Engineer: What surface does this minibinder cover on its target, an HPt domain-containing protein from Pseudomonadota?

The target, possibly one domain of the protein: MNKNDNKTTTTIPTYKVGVDATFLHGIIDGDKQFEKELLNIFCENAHRNMVRMQECINNNDNNGWYMATHAFKGASASIGAFDLAKALEKAQKRQDATAEEKKAMLQEIRDEFRYVLDFINEELLGMS

The starting binder: DEEEEEERNARVLRMIFRLYRKLRKRLAENGKSVREVDEEFREMIYDLYEHGEDPEEALTRFILLFARRQ

Folding the sequences together gives this model.
């Protein structure tokens, strides 16, 4: 009776890296306290803006949607979260889209933010 | 709460100052003029204190300036 020894472990699921670490670390320049504060401020900014975007869908507030996406886009670009910034730019240009289209765009932005958050959590854990 | 916001704004302002010093040092080390970054910094500080600009947005703009100038 033969025992077939197949391939060992499969690779761990591949992650998309949500932040350009070279860009971010070029600004940080080894200042770990600055990095910690910047990343924490970014997370708070991101959360506030995603809540605001949902409110803007609920209230049909196109100008509020534009302002929230603009602010969130700038903050994302400043830490090197360029894919997230790109998704936010797309949403910003669609401030008069339907509520259903905005819900889909906000879900895409939440998904992109997850990759960014995974990077941030790794960075902050590495500092403790 | 207004006290928490003031503390957060103070932290953000300290971050802006730290970034300004880094950019200025890097430009000087590379033999580049610091005049434009000094002017932009002064204008930003004036806007923050005199016009109530959002410190987080000011930080974002200054980081992006830093990235272009390094």
């Amino acid at each position: 009776m033969n025992k077939n020894d197949n391939k060992t472990t499969t690779t761990i699921p591949t992650y998309k890296v949500g932040v350009d670490a070279t860009f971010l670390h070029g600004i940080i320049d080894g200042d770990k306290q600055f990095e910690k504060e910047l990343l924490n401020i970014f997370c708070e900014n991101a959360h506030r803006n995603m809540v605001r975007m949902q409110e803007c869908i609920n209230n049909n507030d196109n100008n509020g949607w534009y302002m929230a996406t603009h602010a969130f886009k700038g903050a994302s670009a400043s830490i090197g979260a360029f894919d997230l910034a790109k998704a936010l730019e797309k949403a910003q240009k669609r401030q008069d889209a339907t509520a259903e289209e905005k819900k889909a765009m906000l879900q895409e932005i939440r998904d992109e933010f997850r990759y960014v958050l995974d990077f941030i959590n790794e960075e902050l854990l590495g500092m403790s | 709460d207004e006290e928490e916001e003031e503390e957060r704004n103070a932290r953000v302002l300290r971050m802006i100052f730290r970034l300004y010093r880094k950019l200025r040092k890097r430009l000087a080390e590379n033999g580049k003029s610091v005049r434009e970054v000094d002017e932009e910094f002064r204008e930003m500080i004036y806007d923050l204190y005199e016009h109530g600009e959002d410190p987080e947005e000011a930080l974002t703009r200054f980081i992006l300036l830093f990235a272009r100038r390094q």

Analyst: A mostly helical face. The target's Phe23, Ile27, Phe34, Leu38 and Ile41 form a hydrophobic patch, bordered by acidic Asp29, Asp31, Glu37 and Glu44 and by Asn45 and Arg48. Binder helices 1 and 3 lie against it. Every structure and outcome here is computed, not measured.

Engineer: Take the binder with leucine in place of Val12 and tryptophan in place of Leu64.

Analyst: That mutant is predicted to bind far more weakly. Leu12, in helix 1, packs against the target's Ile41, which valine only grazes. Trp64, in helix 3, keeps leucine's contact with target Ala77, while binder Arg8 stops packing on Glu44. The added bulk may fit poorly.

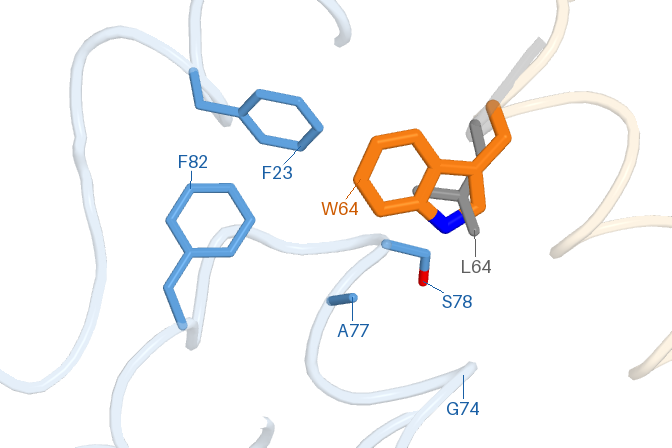
Tryptophan in place of Leu64 near target Ala77 and Ser78, with the old side chain gray, the new orange and target residues blue. The close-ups each come from a single predicted structure, whose polar contacts are dashed; some don't hold up in repeat predictions, and the text doesn't count them.

Engineer: What about asparagine in place of Arg8 and phenylalanine in place of Ile63?

Analyst: The calculation strongly disfavors them and finds no reliable pose. In the parent sequence, helix 1's Arg8 forms a salt bridge with target Glu44, and helix 3's Ile63 nestles against Ile27, Leu38 and Ser78. Lost charge or crowding could be responsible.

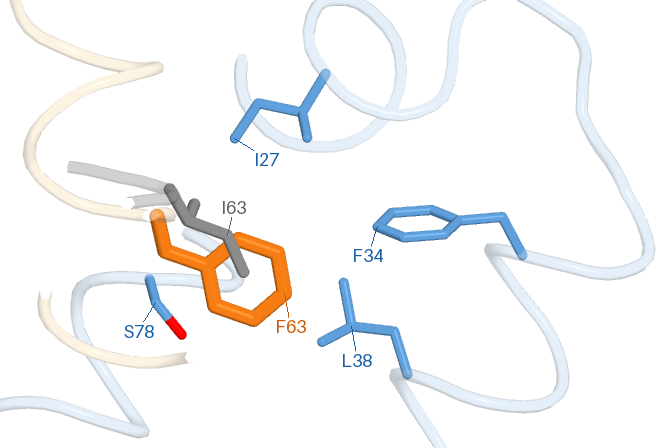
Phenylalanine in place of Ile63, overlaid on the parent's pose, near target Ile27, Leu38 and Ser78.

Engineer: And glutamine in place of Glu56, with asparagine in place of Gln70?

Analyst: Predicted binding is essentially unchanged, so the parent sequence stays. Helix 3's Glu56 hydrogen-bonds to target Asn45 and pairs with Arg48; neutral glutamine just rests against Asn45. That salt bridge seems dispensable. Either residue at the binder's tip only brushes target Gly26.

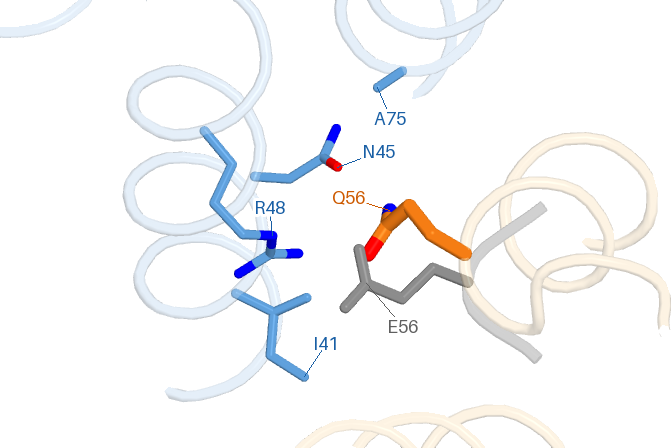
Glutamine in place of Glu56, near target Asn45 and Arg48.

Engineer: Suppose arginine in place of Lys22 and aspartate in place of Glu56.

Analyst: This is predicted to strengthen binding, and both carry forward. Arg22, in helix 1, keeps lysine's salt bridge to target Asp31 and adds hydrogen bonds to the backbone of Ile27 and Ile28, plausibly through its broader guanidinium group. Shorter Asp56 keeps the Asn45 bond but loses Arg48, which pairs with binder Glu5 instead.

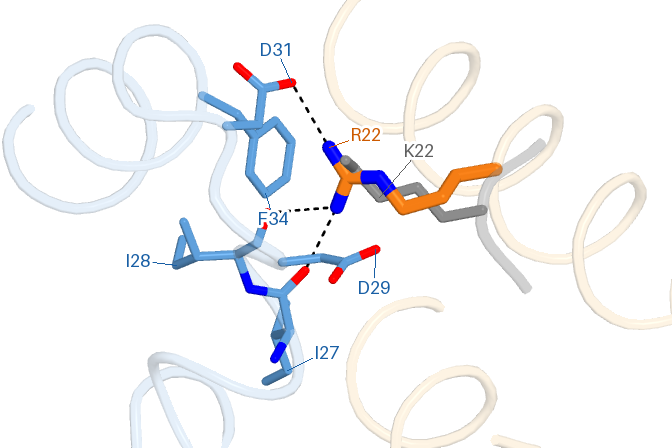
Arginine in place of Lys22, near target Ile27, Ile28 and Asp31.

Engineer: How about alanine in place of Met15 and tyrosine in place of Arg18?

Analyst: The mutant is expected to be a stronger binder and becomes the parent sequence. In helix 1, Ala15 gives up most of methionine's packing on target Phe34, Glu37 and Leu38. Tyr18 trades a salt bridge with Asp31 for a hydrogen bond and packs against both Asp31 and Phe34. A hydroxyl-bearing ring may suit that mixed edge, though neither replacement is isolated.

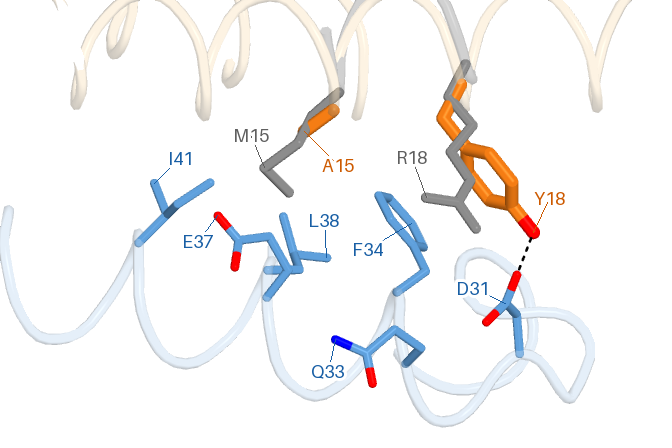
Tyrosine in place of Arg18 and alanine in place of Met15, near target Asp31, Phe34 and Glu37.

Engineer: Then histidine in place of Tyr18, and proline in place of Asp56?

Analyst: They are predicted to diminish binding sharply. His18 retains the hydrogen bond to target Asp31 and the Phe34 contact, but no longer packs on Asp31. Pro56 lies against Asn45 as aspartate does, yet may disturb helix 3. Binder Arg8 and Arg11 each lose a polar contact.

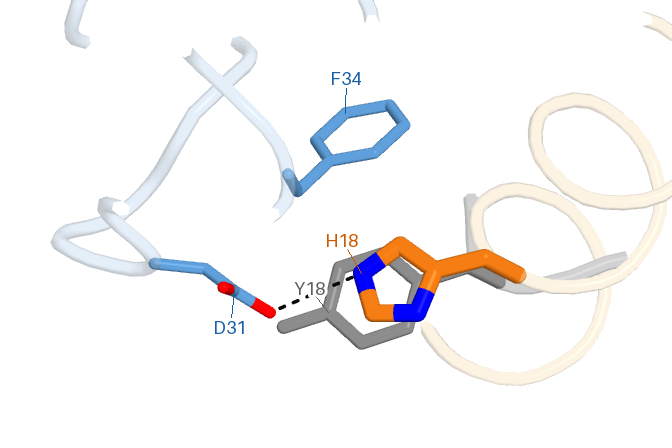
Histidine in place of Tyr18, near target Asp31 and Phe34.

Engineer: What of phenylalanine in place of Val12 and isoleucine in place of Tyr18?

Analyst: A much weaker binder is expected. Ile18 still touches target Phe34 but cannot hydrogen-bond to Asp31. Phe12 meets Ile41 as valine does, while binder Arg8 loses its bonds to Glu44 and the Ile41 backbone, perhaps displaced by the ring.

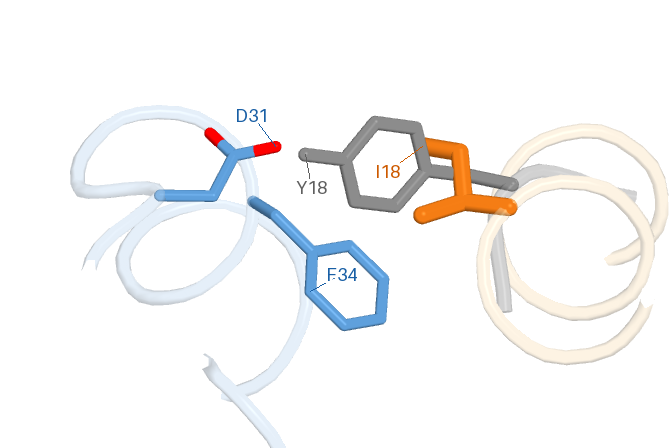
Isoleucine in place of Tyr18, near target Asp31 and Phe34.

Engineer: Consider aspartate in place of Arg11 and isoleucine in place of Val12.

Analyst: The pair is heavily disfavored by the calculation, with no trustworthy pose. The parent's Arg11, in helix 1, bridges target Glu37 and Glu44, which would probably repel aspartate. Isoleucine also adds bulk where valine meets Ile41.

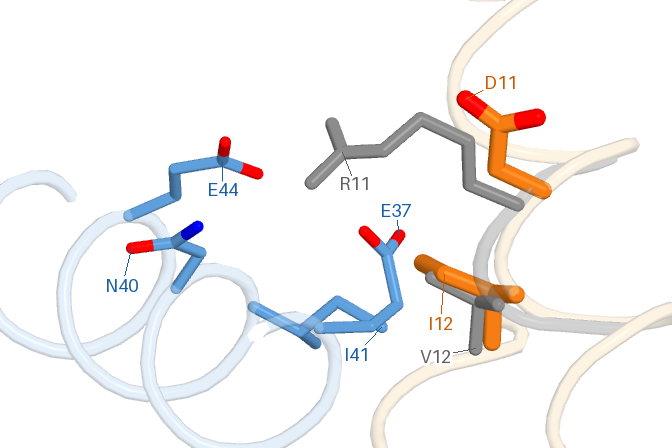
Aspartate in place of Arg11 and isoleucine in place of Val12, overlaid on the parent's pose, near target Glu37, Ile41 and Glu44.

Engineer: And phenylalanine in place of Arg8, with lysine in place of Arg26?

Analyst: Binding is predicted to weaken greatly. Phe8 lies against target Ile41, Glu44 and Arg48, but cannot make arginine's salt bridge to Glu44 or hydrogen bond to the Ile41 backbone. Helix 1's Lys26 pairs with Asp29, where the parent's arginine has no stable contact, apparently without compensating.

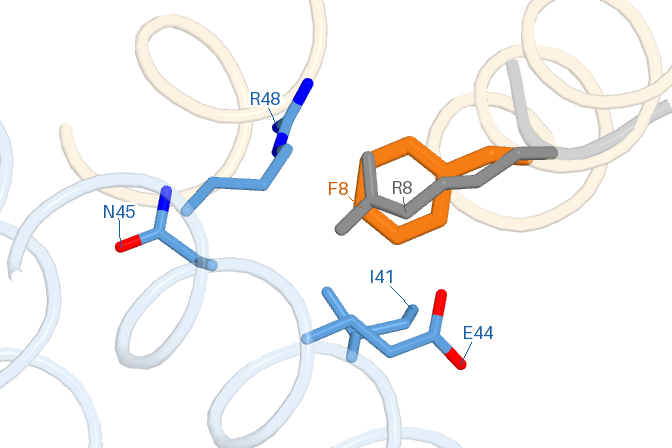
Phenylalanine in place of Arg8, near target Ile41, Glu44 and Arg48.

Engineer: What happens with leucine in place of Arg11 and threonine in place of Phe66?

Analyst: The calculation disfavors this severely, and the pose is uncertain. Leucine cannot form Arg11's salt bridges with target Glu37 and Glu44, and threonine offers less surface than helix 3's Phe66 presents to Ile27. Either loss could matter.

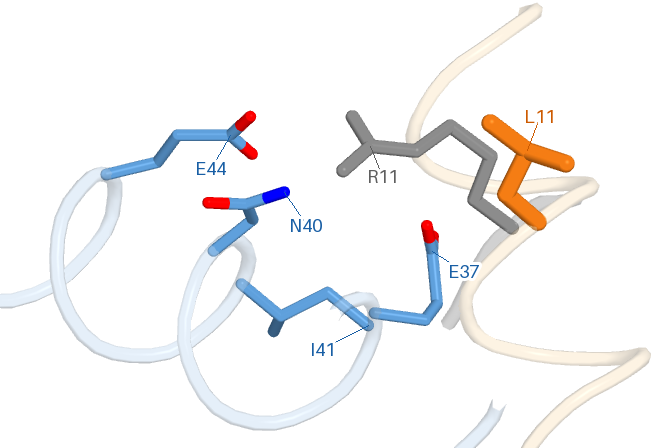
Leucine in place of Arg11, overlaid on the parent's pose, near target Glu37 and Glu44.

Engineer: How do lysine in place of Arg8 and tyrosine in place of Phe66 fare?

Analyst: The mutant is predicted to bind much more weakly, without a dependable pose. Lysine keeps the charge but may not hold target Glu44 and the Ile41 backbone together as arginine does. Tyrosine adds a hydroxyl to the ring beside Ile27, and the two effects cannot be separated here.

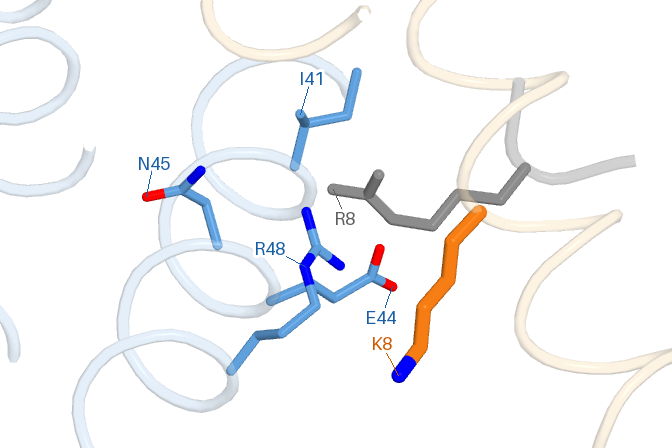
Lysine in place of Arg8, overlaid on the parent's pose, near target Ile41 and Glu44.

Engineer: Take glutamine in place of Glu5 and phenylalanine in place of Arg8.

Analyst: These are predicted to diminish binding greatly. Position 5, early in helix 1, hardly reaches target Arg48 either way. Phe8 swaps arginine's polar bonds for packing on Ile41 and Glu44, the likelier cause.

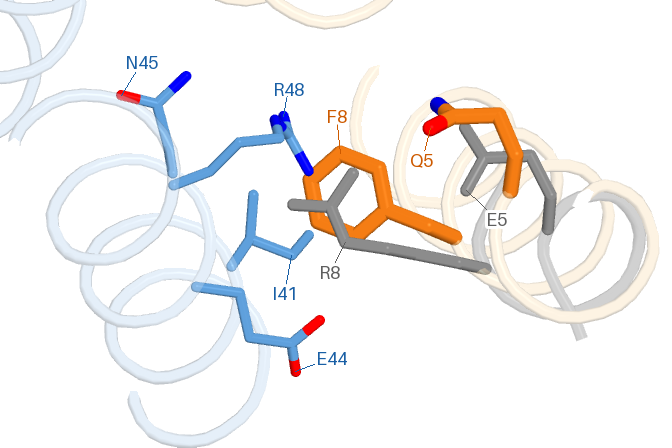
Phenylalanine in place of Arg8 and glutamine in place of Glu5, near target Ile41, Glu44 and Arg48.

Engineer: What about tyrosine in place of Phe41 and valine in place of Ala67?

Analyst: They are predicted to boost binding, and both join the parent sequence. Binder position 41, in helix 2, has no lasting target contact either way. Helix 3's Val67 reaches target Ile27 as well as alanine's partner Phe23, perhaps filling the hydrophobic patch better, although binder Ile63 and Phe66 lose some packing.

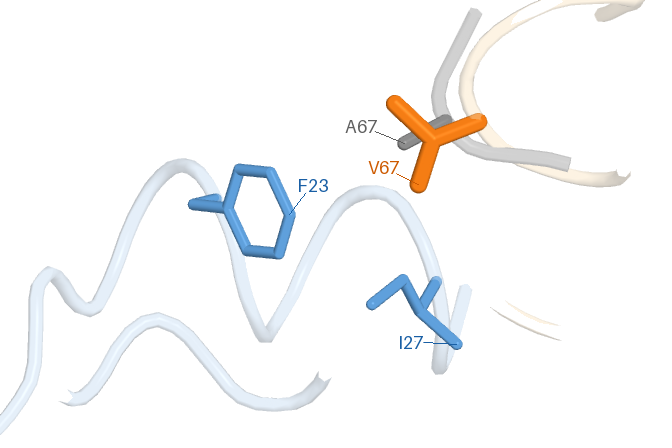
Valine in place of Ala67, near target Phe23 and Ile27.

Engineer: And phenylalanine in place of Arg8, with arginine in place of Lys25?

Analyst: Expect a far weaker binder. Helix 1's position 25 stays off the interface. Phe8 again packs on target Ile41 and Glu44 without arginine's polar bonds, and binder Arg26 loses a salt bridge it makes with Asp29 in this parent.

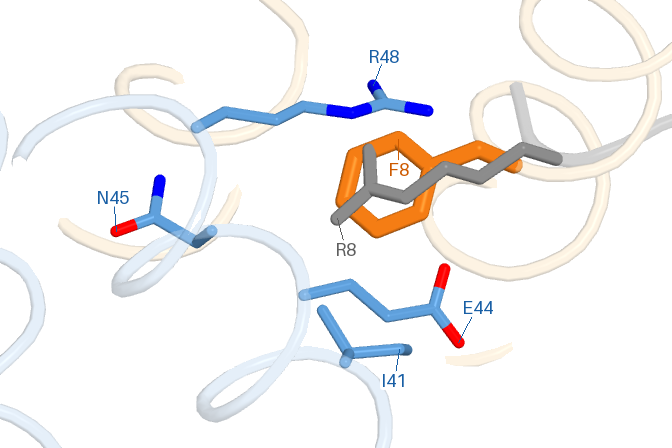
Phenylalanine in place of Arg8, near target Ile41 and Glu44.

Engineer: Suppose aspartate in place of Arg8 and asparagine in place of Gln70.

Analyst: The calculation strongly disfavors this, giving no credible pose. Aspartate would face target Glu44 with like charge. Gln70 now hydrogen-bonds to the Gly26 backbone, which shorter asparagine might miss, but that replacement appeared in a neutral mutant earlier, so position 8 is more suspect.

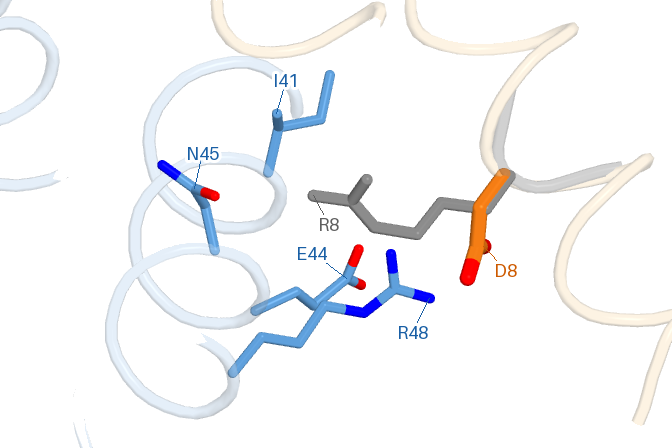
Aspartate in place of Arg8, overlaid on the parent's pose, near target Glu44 and Arg48.

Engineer: How about methionine in place of Phe62 and tyrosine in place of Phe66?

Analyst: This mutant is predicted to bind more tightly, and both are kept. In helix 3, Tyr66 packs against target Ile27, which phenylalanine now only skims. Position 62 has no persistent target contact, but binder Leu59 gains packing on Leu38, suggesting the helix settles differently. Tyr66's earlier poor showing may therefore reflect its partner, Lys8.

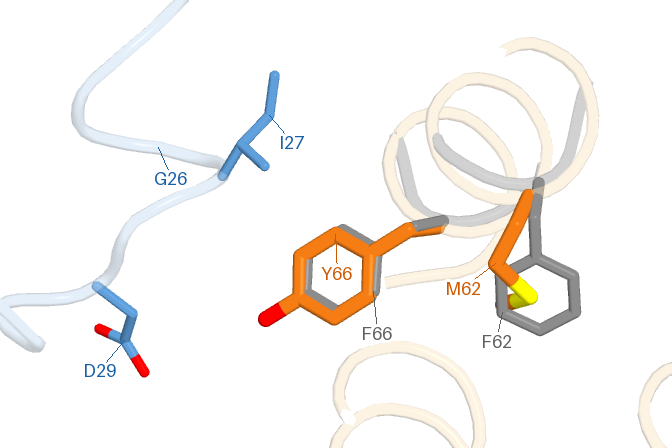
Tyrosine in place of Phe66 and methionine in place of Phe62, near target Gly26 and Ile27.

Engineer: And phenylalanine in place of Arg8, with histidine in place of Tyr18?

Analyst: Together they are predicted to weaken binding substantially. Phe8 touches target Ile41, Glu44, Asn45 and Arg48 but forfeits arginine's polar bonds. His18 keeps its hydrogen bond to Asp31 while packing only on Phe34, and binder Leu59 leaves Leu38.

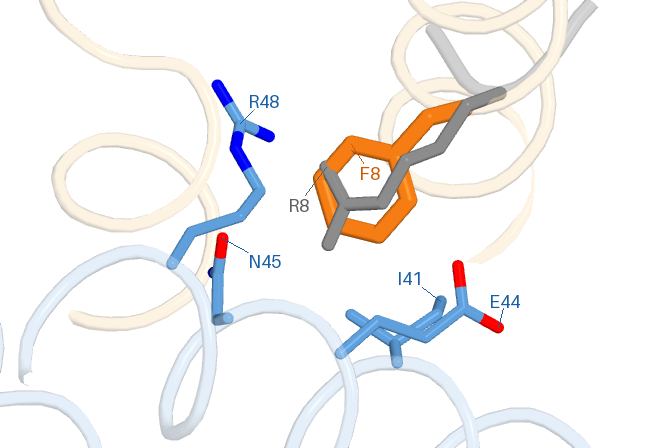
Phenylalanine in place of Arg8, near target Ile41, Glu44, Asn45 and Arg48.

Engineer: Which design comes out best overall?

Analyst: The one carrying Ala15, Tyr18, Arg22, Tyr41, Asp56, Met62, Tyr66 and Val67. It is predicted to bind far more tightly than the start, with a confidently modelled interface.

Its sequence: DEEEEEERNARVLRAIFYLYRRLRKRLAENGKSVREVDEEYREMIYDLYEHGEDPDEALTRMILLYVRRQ

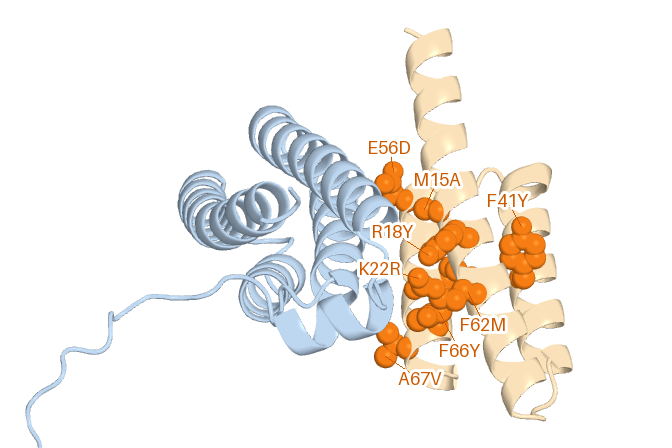
The whole final complex, target pale blue and binder pale orange, with side chains that differ from the start as orange spheres.

Engineer: So what does this target want from a binder?

Analyst: Replacements come in pairs, so individual roles are inferred. On binder helix 1, the predictions favor arginines facing the target's acidic border: Arg8 for Glu44 and the Ile41 backbone, Arg11 for Glu37 and Glu44, and Arg22 for Asp31 and nearby backbone. They also favor tyrosine at 18, spanning Asp31 and Phe34, and modest valine at 12, against Ile41.

On helix 3, they favor Leu59, Ile63, Tyr66 and Val67 covering the target's Leu38, Ile27 and Phe23, while position 56 seems to need no salt bridge. They disfavor mutants that replace Arg8, Arg11 or Tyr18, enlarge Val12, put large rings at 63 or 64, or put proline at 56. Above all, they argue against trading polar bonds on the acidic border for packing alone.